The target was a SAM-dependent methyltransferase from Pseudomonadota.

Target sequence: MAHDLLSFFTAWMAAPGRVGAIAPSGTALAELITRDISANTGPVLELGPGTGAFTYQLLKRGVRQQDLTLIEYGSDFMRLLQLRFPGTRVLWMDAARLASERLYEGAPVGAVVSGLPLLNMSPRKVISIVSGAFSYMRPGGAFYQFTYGMRCPVPRPILDRLGLRATLVDRAILNVPPAAVYRLTRRPQYKLITRDVTPAADAGVSPVKKEERKAREDCAAV

Starting minibinder sequence: GDEEIEEALLQEALALAPPEDRAEVRRIHDSFPSREVRLAYLFPLAMVLADTPRGRANLRRVAERAVEQGVMRDEAEDVLEELDAA

Here is the predicted structure of the unmutated complex.
């Protein structure tokens, strides 16, 4: 239902005769969600760029077009993005299918920026999107998600399942409409040291440190 | 009515907003041409700002009054669903 507020406000504002001269402003949100991203971030994966407001800001932050991959489900938006950002890699696909593709060699991505309406999606689809994005991300990378709601749009059970932590970056209260940005990062692996931790084939629970993972590789049964 | 709900949401948002942003929040709010658009702005603003138990309780009371009065009913019900999920 929170997406209905966004849909209503967006449609209302897109019809200028009904709203007068006032148009939605995404500048504050675009500045916030890209705040920690630069040319040094490495490859950036953007999910659901729509008309490209975050895309434009990523380029202004110094992300090179050849380092930017855009995942868009809408064919009209896909064409618009190709026209506006011809040096970027624009892929017409469902972000839930990220893990089934081969977008990169290894996991080089420094940041994921998501404009997807995760609150409107099933838990299974949210898991597929978030876990798929993290499969391309380097250990220190971060997933940035905006919301119009009052909390992280990735539910706590999903964060727990994927071994992720969500932290509030800040609120873009001067944005029209107002929004907030959350950063998802991998949790530290401090609980891996116990006296009885010997699951013989525990190879898929969460990313583990190289040292821990290396010690368990010989136990992978199948 | 509409005016009462707008005033309640605006005062709550201003009380929660950082002091340095309050003047600009007022300017943005006042720049919208109708109460309906101002309410459509104020509900998301209040949701983003309601990060304490007291703020959430205040927002719930206003959203419940909005539903009762038929003021932006669908939007107010969305707010209540978000509060219930929190």
């Amino acid at each position: 239902m929170a997406h209905d507020l966004l849909s209503f406000f967006t449609a209302w504002m897109a019809a200028p005769g009904r709203v007068g001269a006032i148009a939605p402003s995404g500048t504050a949100l675009a500045e916030l969600i890209t705040r920690d991203i630069s040319a040094n971030t490495g490859p950036v994966l953007e999910l659901g760029p729509g008309t490209g407001a975050f895309t434009y800001q990523l380029l202004k932050r110094g992300v090179r077009q050849q380092d930017l991959t855009l995942i868009e489900y809408g064919s009209d938006f896909m064409r618009l993005l190709q026209l506006r950002f011809p040096g970027t890699r624009v892929l017409w696909m469902d972000a839930a299918r990220l893990a089934s593709e081969r977008l990169y060699e290894g996991a080089p991505v420094g940041a994921v920026v998501s404009g997807l309406p995760l609150l409107n999606m099933s838990p299974r689809k949210v898991i597929s999107i978030v876990s798929g994005a993290f499969s391309y991300m380097r250990p220190g990378g971060a997933f940035y998600q905006f919301t119009y709601g009052m909390r992280c749009p990735v539910p706590r059970p999903i964060l727990d399942r994927l071994g992720l932590r969500a932290t509030l970056v800040d609120r873009a209260i001067l944005n029209v409409p107002p929004a907030a940005v959350y950063r998802l990062t991998r949790r530290p692996q401090y609980k891996l040291i116990t006296r009885d931790v010997t699951p013989a084939a525990d190879a898929g629970v969460s990313p583990v440190k190289k040292e821990e993972r290396k010690a368990r590789e010989d136990c992978a049964a199948v | 009515g509409d005016e009462e709900i707008e005033e309640a949401l605006l005062q709550e948002a201003l009380a929660l907003a950082p002091p340095e942003d309050r003047a600009e929040v007022r300017r943005i709010h006042d720049s919208f041409p109708s109460r309906e658009v101002r309410l459509a702005y104020l509900f998301p603003l209040a949701m983003v700002l309601a990060d304490t138990p007291r703020g959430r309780a205040n927002l719930r009371r206003v959203a419940e009054r909005a539903v009762e009065q038929g003021v932006m009913r669908d939007e107010a019900e969305d707010v209540l669903e978000e509060l219930d999920a929190a």

All structures and binding outcomes described here were computed, and none was measured.

The first variant introduced D21W/E81W into the starting binder, which served as the initial template. In the presence of this pair, predicted binding to the target appeared greatly diminished. Binder D21 had rested against target I173 and L174, and binder E81 against target M1, but the variant could not be placed reliably on the target. The bulky indoles may have been hard to accommodate, although neither could be blamed individually.

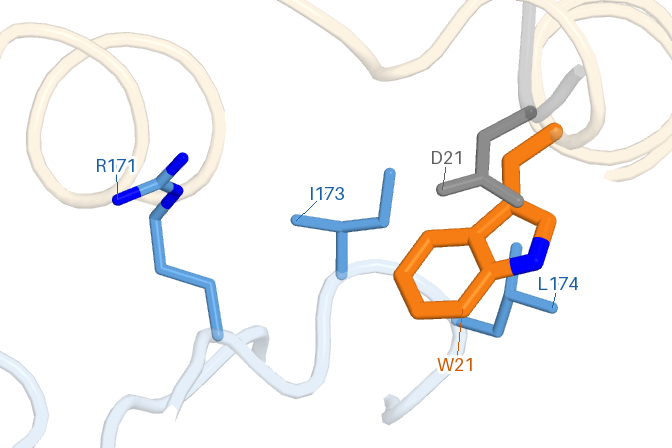
D21W is shown near target R171, I173 and L174, with the old side chain gray, the new one orange and target residues blue. These views use one predicted model apiece and draw its polar contacts as dashes; the description keeps to bonds found in a majority of the models.

The next variant carried V67R/E75Y, which kept predicted binding about steady. Position 67, in helix 4, made no lasting target contact as either residue. In helix 5, tyrosine gave up the contact of E75 with target L5, while binder D78 and E82 lost target L5 and A2. These contacts near the target's N-terminus seemed dispensable.

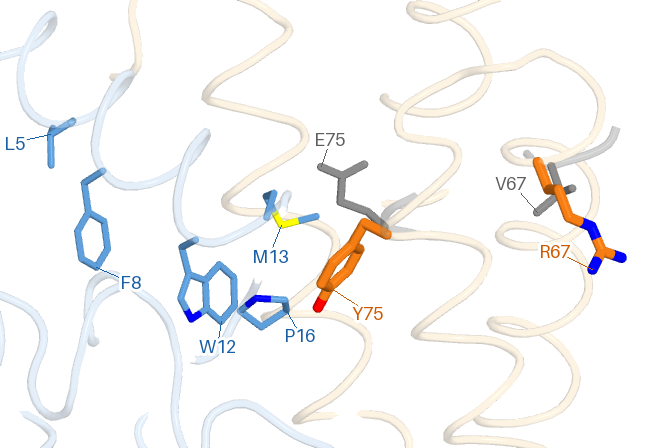
E75Y and V67R are shown with target L5, F8, W12, M13 and P16.

The V37M change seemed to do little to modelled binding. This helix 3 residue lay against target W12 both before and after, so the longer hydrophobic side chain found no new partner. Binder D78 and E82 again lost target L5 and A2, and the template was retained.

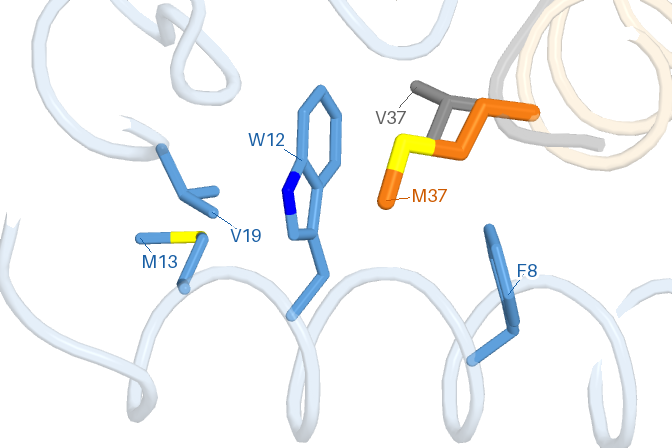
V37M is shown with target F8, W12, M13 and V19.

With P18S, predicted binding appeared diminished. The proline, in a binder loop, had leaned on target I173, whereas serine made no persistent contact; binder F32 also lost target I22. A small polar residue was probably a poor substitute for a ring that both covered the isoleucine and stiffened the loop.

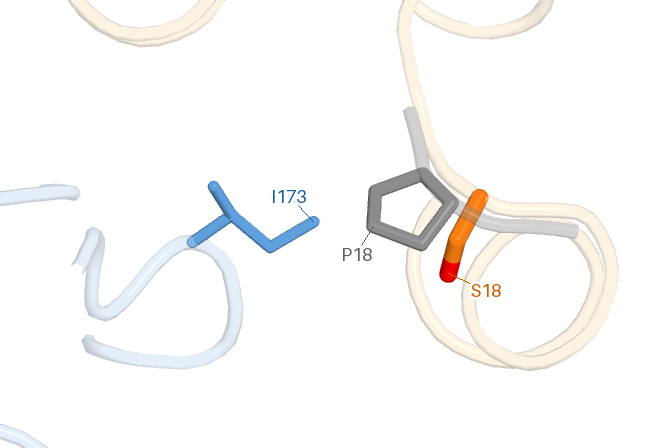
P18S is shown beside target I173.

The replacement E75D left computed binding essentially level. The shorter acid no longer reached target L5, while binder Y41 picked up target F9. As with tyrosine at position 75, losing the leucine contact carried no evident cost.

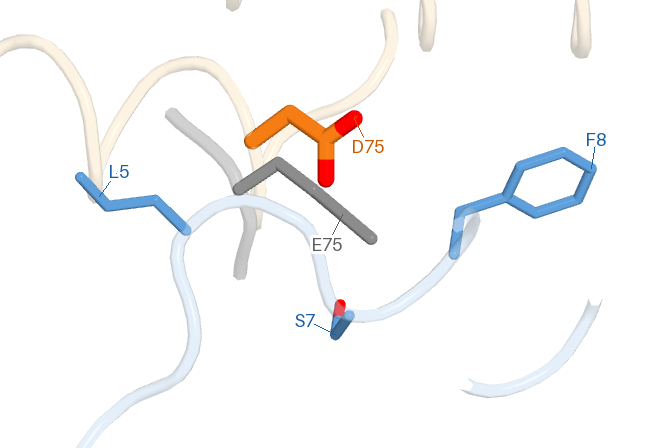
E75D is shown with target L5, S7 and F8.

The D21E/V79A change seemed to help predicted binding, and this variant became the template. Glutamate, in helix 2, kept the aspartate's contacts with target I173 and L174, and its extra methylene may have suited those nonpolar partners. In helix 5, A79 grazed target M150, where valine had made no regular contact. Binder P44 and A50 gained target L5 and M150, while binder F32, L49 and D78 lost target I22, I173 and L5, respectively. The gain could not be assigned to either replacement alone.

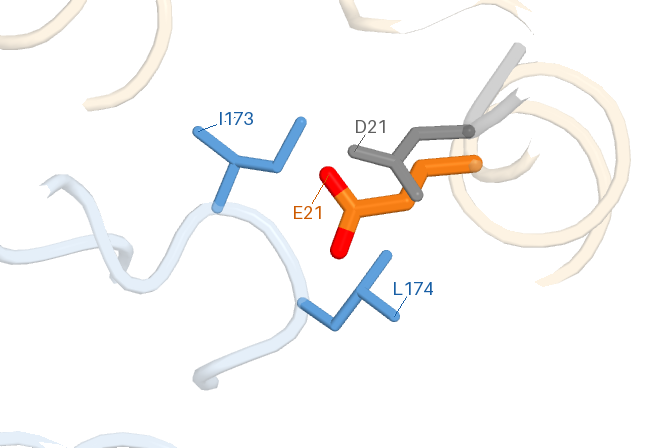
D21E is shown with target I173 and L174.

In the presence of E21Y, modelled binding appeared weaker than that of the new template. Tyrosine still met target I173 and L174, but the surrounding contacts changed. Binder P18 and L49 engaged target I173 as L45 left it, and binder R56 replaced A50 against target M150. A rigid ring may have fitted here less readily than a flexible chain.

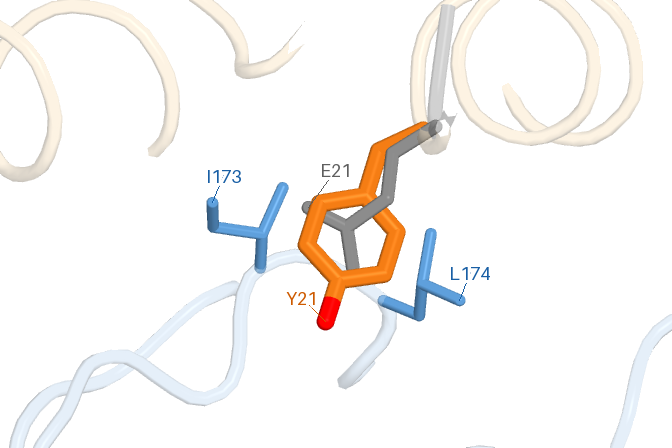
E21Y is shown with target I173 and L174, the old binder overlaid on the new pose.

The combination A17V/E21Y lowered predicted binding. Loop position 17 only brushed target I173, whether as alanine or valine. Y21 again contacted target I173 and L174, and binder L45 again lost I173. The repetition pointed to tyrosine as the likely liability.

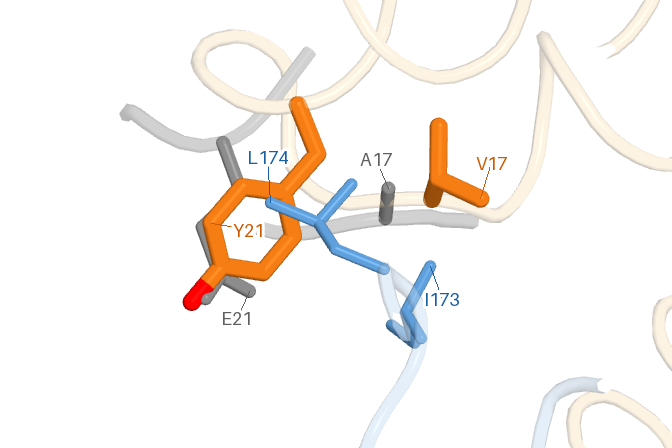
E21Y and A17V are shown with target I173 and L174.

The F32K change seemed to hurt computed binding. In the template, this loop phenylalanine lay against target W12 and V176; lysine left both for target I22. Binder A40, P44 and M47 gained target W12, F9 and L5, respectively, while P44 lost L5 and D78 lost target M1. A charged, flexible chain presumably could not match the phenyl ring's fit on this hydrophobic surface.

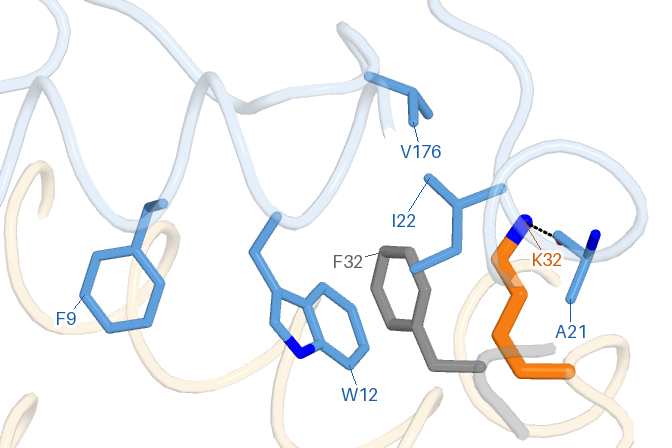
F32K is shown with target F9, W12, A21, I22 and V176.

With A17V/A86M, predicted binding appeared largely unaffected. V17 settled against target I173, which alanine had only skimmed, and the C-terminal M86 turned a marginal contact with target R151 into fuller contact with M150 and R151. Binder M72 also reached target L5. However, binder E21 lost target I173, and binder E82 lost a backbone hydrogen bond with target R151. Gains and losses may have cancelled, and the template stayed unchanged.

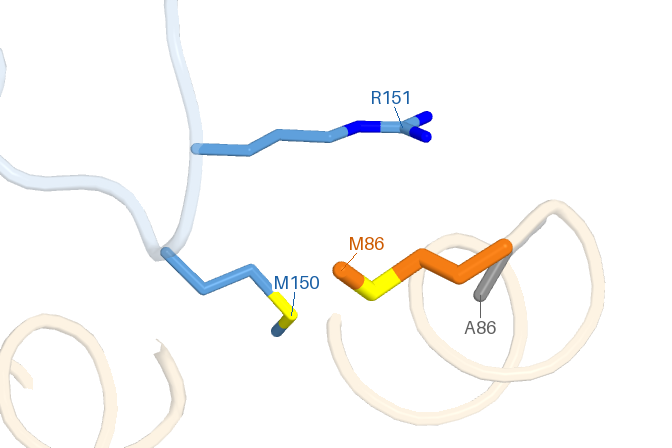
A86M is shown with target M150 and R151.

The pair I28V/F32W reduced modelled binding. Isoleucine in helix 2 had bridged target I22 and L174, and the shorter valine held neither. W32 kept target V176 but exchanged W12 for F9. Lost reach at position 28, excess bulk at position 32, or both could have been responsible.

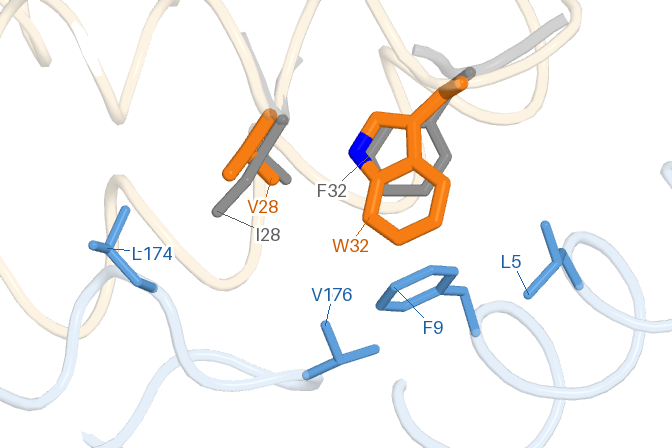
F32W and I28V are shown with target L5, F9, L174 and V176, the old binder overlaid on the new pose.

The A40S/D74L change seemed to make little difference to predicted binding. Serine in helix 3 retained the alanine's contact with target F8 but not with F9. In helix 5, leucine lost the aspartate's faint contact with target M1, and binder D78 lost M1 too. The target's N-terminus again appeared to matter little.

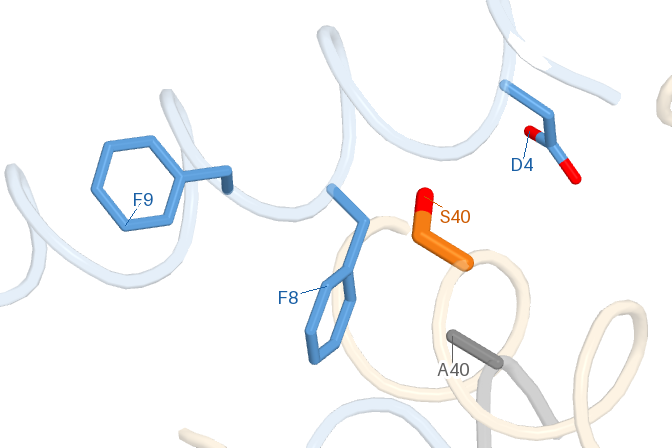
A40S is shown with target D4, F8 and F9.

In the presence of S31V/L59F, computed binding appeared sharply diminished. Position 31, in helix 2, contacted target I22 as either residue, while F59 in helix 4 pressed against target M150, which leucine had scarcely reached. Binder F32 and L49 gained target I22 and I173, but binder A50 lost target M150 and binder E82 lost its salt bridge to target R151. The new ring may have crowded this region, although a contribution from V31 could not be excluded.

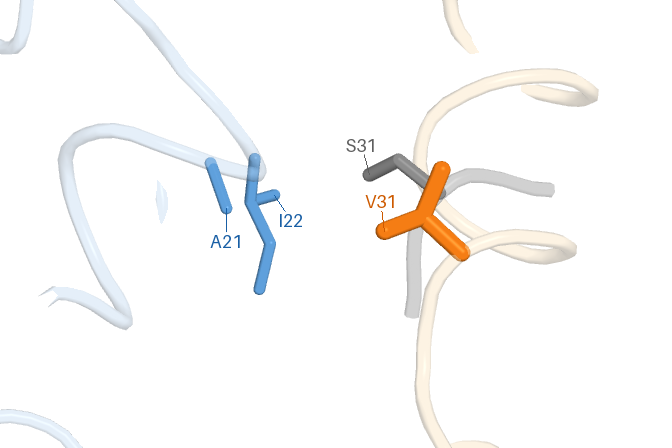
S31V is shown with target A21 and I22.

The single replacement P44F raised predicted binding and was adopted into the template. Proline in helix 3 had touched only target L5. Phenylalanine kept that contact and extended to target F9, Y148, P177 and P178. Aromatic and proline rings are good partners for a phenyl group, which probably filled space that the proline had left open. Removing a proline may also have steadied the helix.

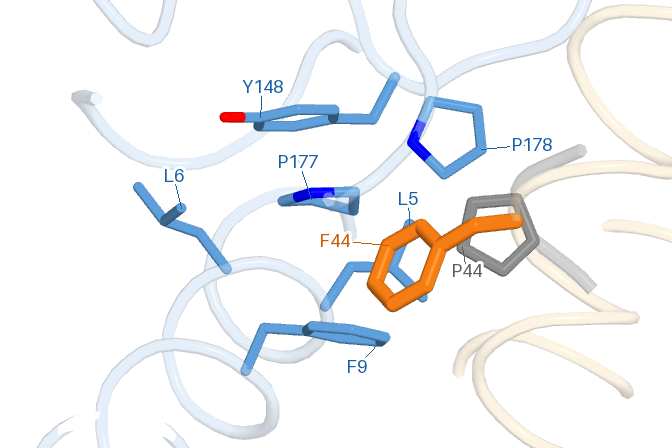
P44F is shown with target L5, L6, F9, Y148, P177 and P178.

The E24Q/V48A change seemed to leave modelled binding about where it was. Glutamine in helix 2 kept target L174 and added A23. In helix 3, valine had spanned target R171, P178 and A179, whereas alanine reached only P178. Binder S31 formed a hydrogen bond with target W12, and binder P33 and D51 gained target F8 and L168. Binder V37 lost target W12, and F44 lost target L5 and P178. These exchanges may have balanced, and neither replacement was kept.

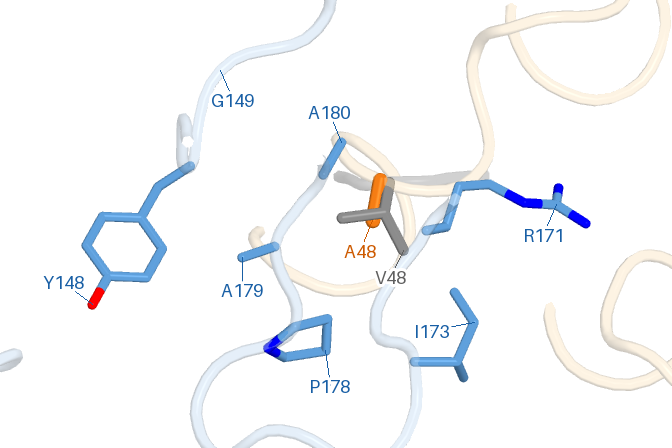
V48A is shown with target Y148, G149, R171, I173, P178, A179 and A180.

With A17V/E21M, predicted binding appeared enhanced, and the variant became the template. V17 contacted target I173, where alanine had made no stable contact. M21 covered both target I173 and L174, whereas glutamate in this template had reached only L174. The binder shifted, and its I28, V37 and F44 lost target L174, W12 and L5, respectively. Methionine's flexible, uncharged chain plausibly suited the aliphatic patch. A17V had brought no gain in its earlier pairings, which hinted at a role for M21, but neither was tested alone.

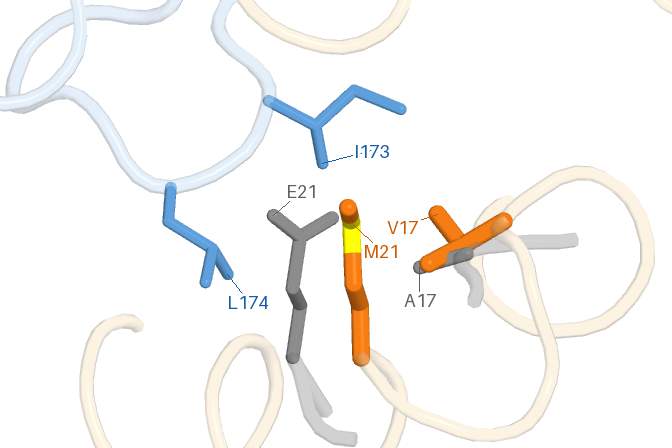
E21M and A17V are shown with target I173 and L174.

This design was the best overall. It differed from the start by A17V/D21M/P44F/V79A, had a confidently modelled interface, and was predicted to bind far better.

Final minibinder sequence: GDEEIEEALLQEALALVPPEMRAEVRRIHDSFPSREVRLAYLFFLAMVLADTPRGRANLRRVAERAVEQGVMRDEAEDALEELDAA

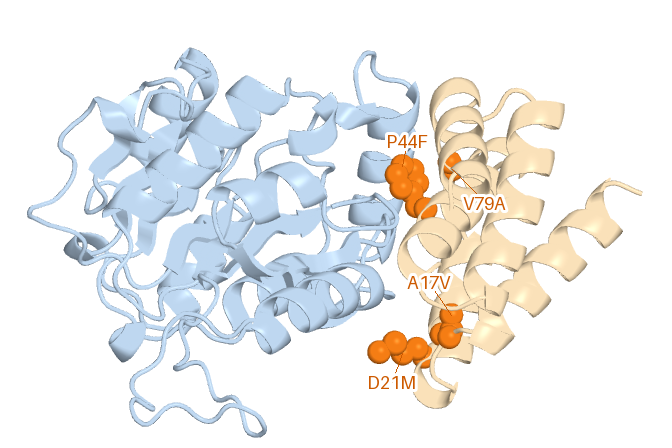
The final complex is shown with the target pale blue, the binder pale orange and the side chains that differ from the start as orange spheres.

Overall, the predictions favored a largely hydrophobic interface fitted closely to the target's loops. The clearest gain came from phenylalanine at binder position 44, finally lodged against target F9, Y148 and P177. Around it, binder Y41, L45 and V48 covered target P178, while I28 and F32 covered target V176. Target I173 and L174 were best served by valine at position 17, proline at 18 and a flexible chain at 21, with methionine in the best combination. Target M150 was surrounded by binder M47, A50, L59 and L83. Binder D51 and E82 formed salt bridges with target R171 and R151, suggesting that both should stay acidic, though neither was replaced.

The predictions disfavored serine at position 18, tyrosine at 21 and lysine at 32, as well as the pairs D21W/E81W, I28V/F32W and S31V/L59F. Contacts between helix 5 and the target's N-terminus could be given up at little predicted cost. Added bulk was favored where it appeared to fill an opening, as at position 44, but hydrophobicity alone did not ensure a better prediction.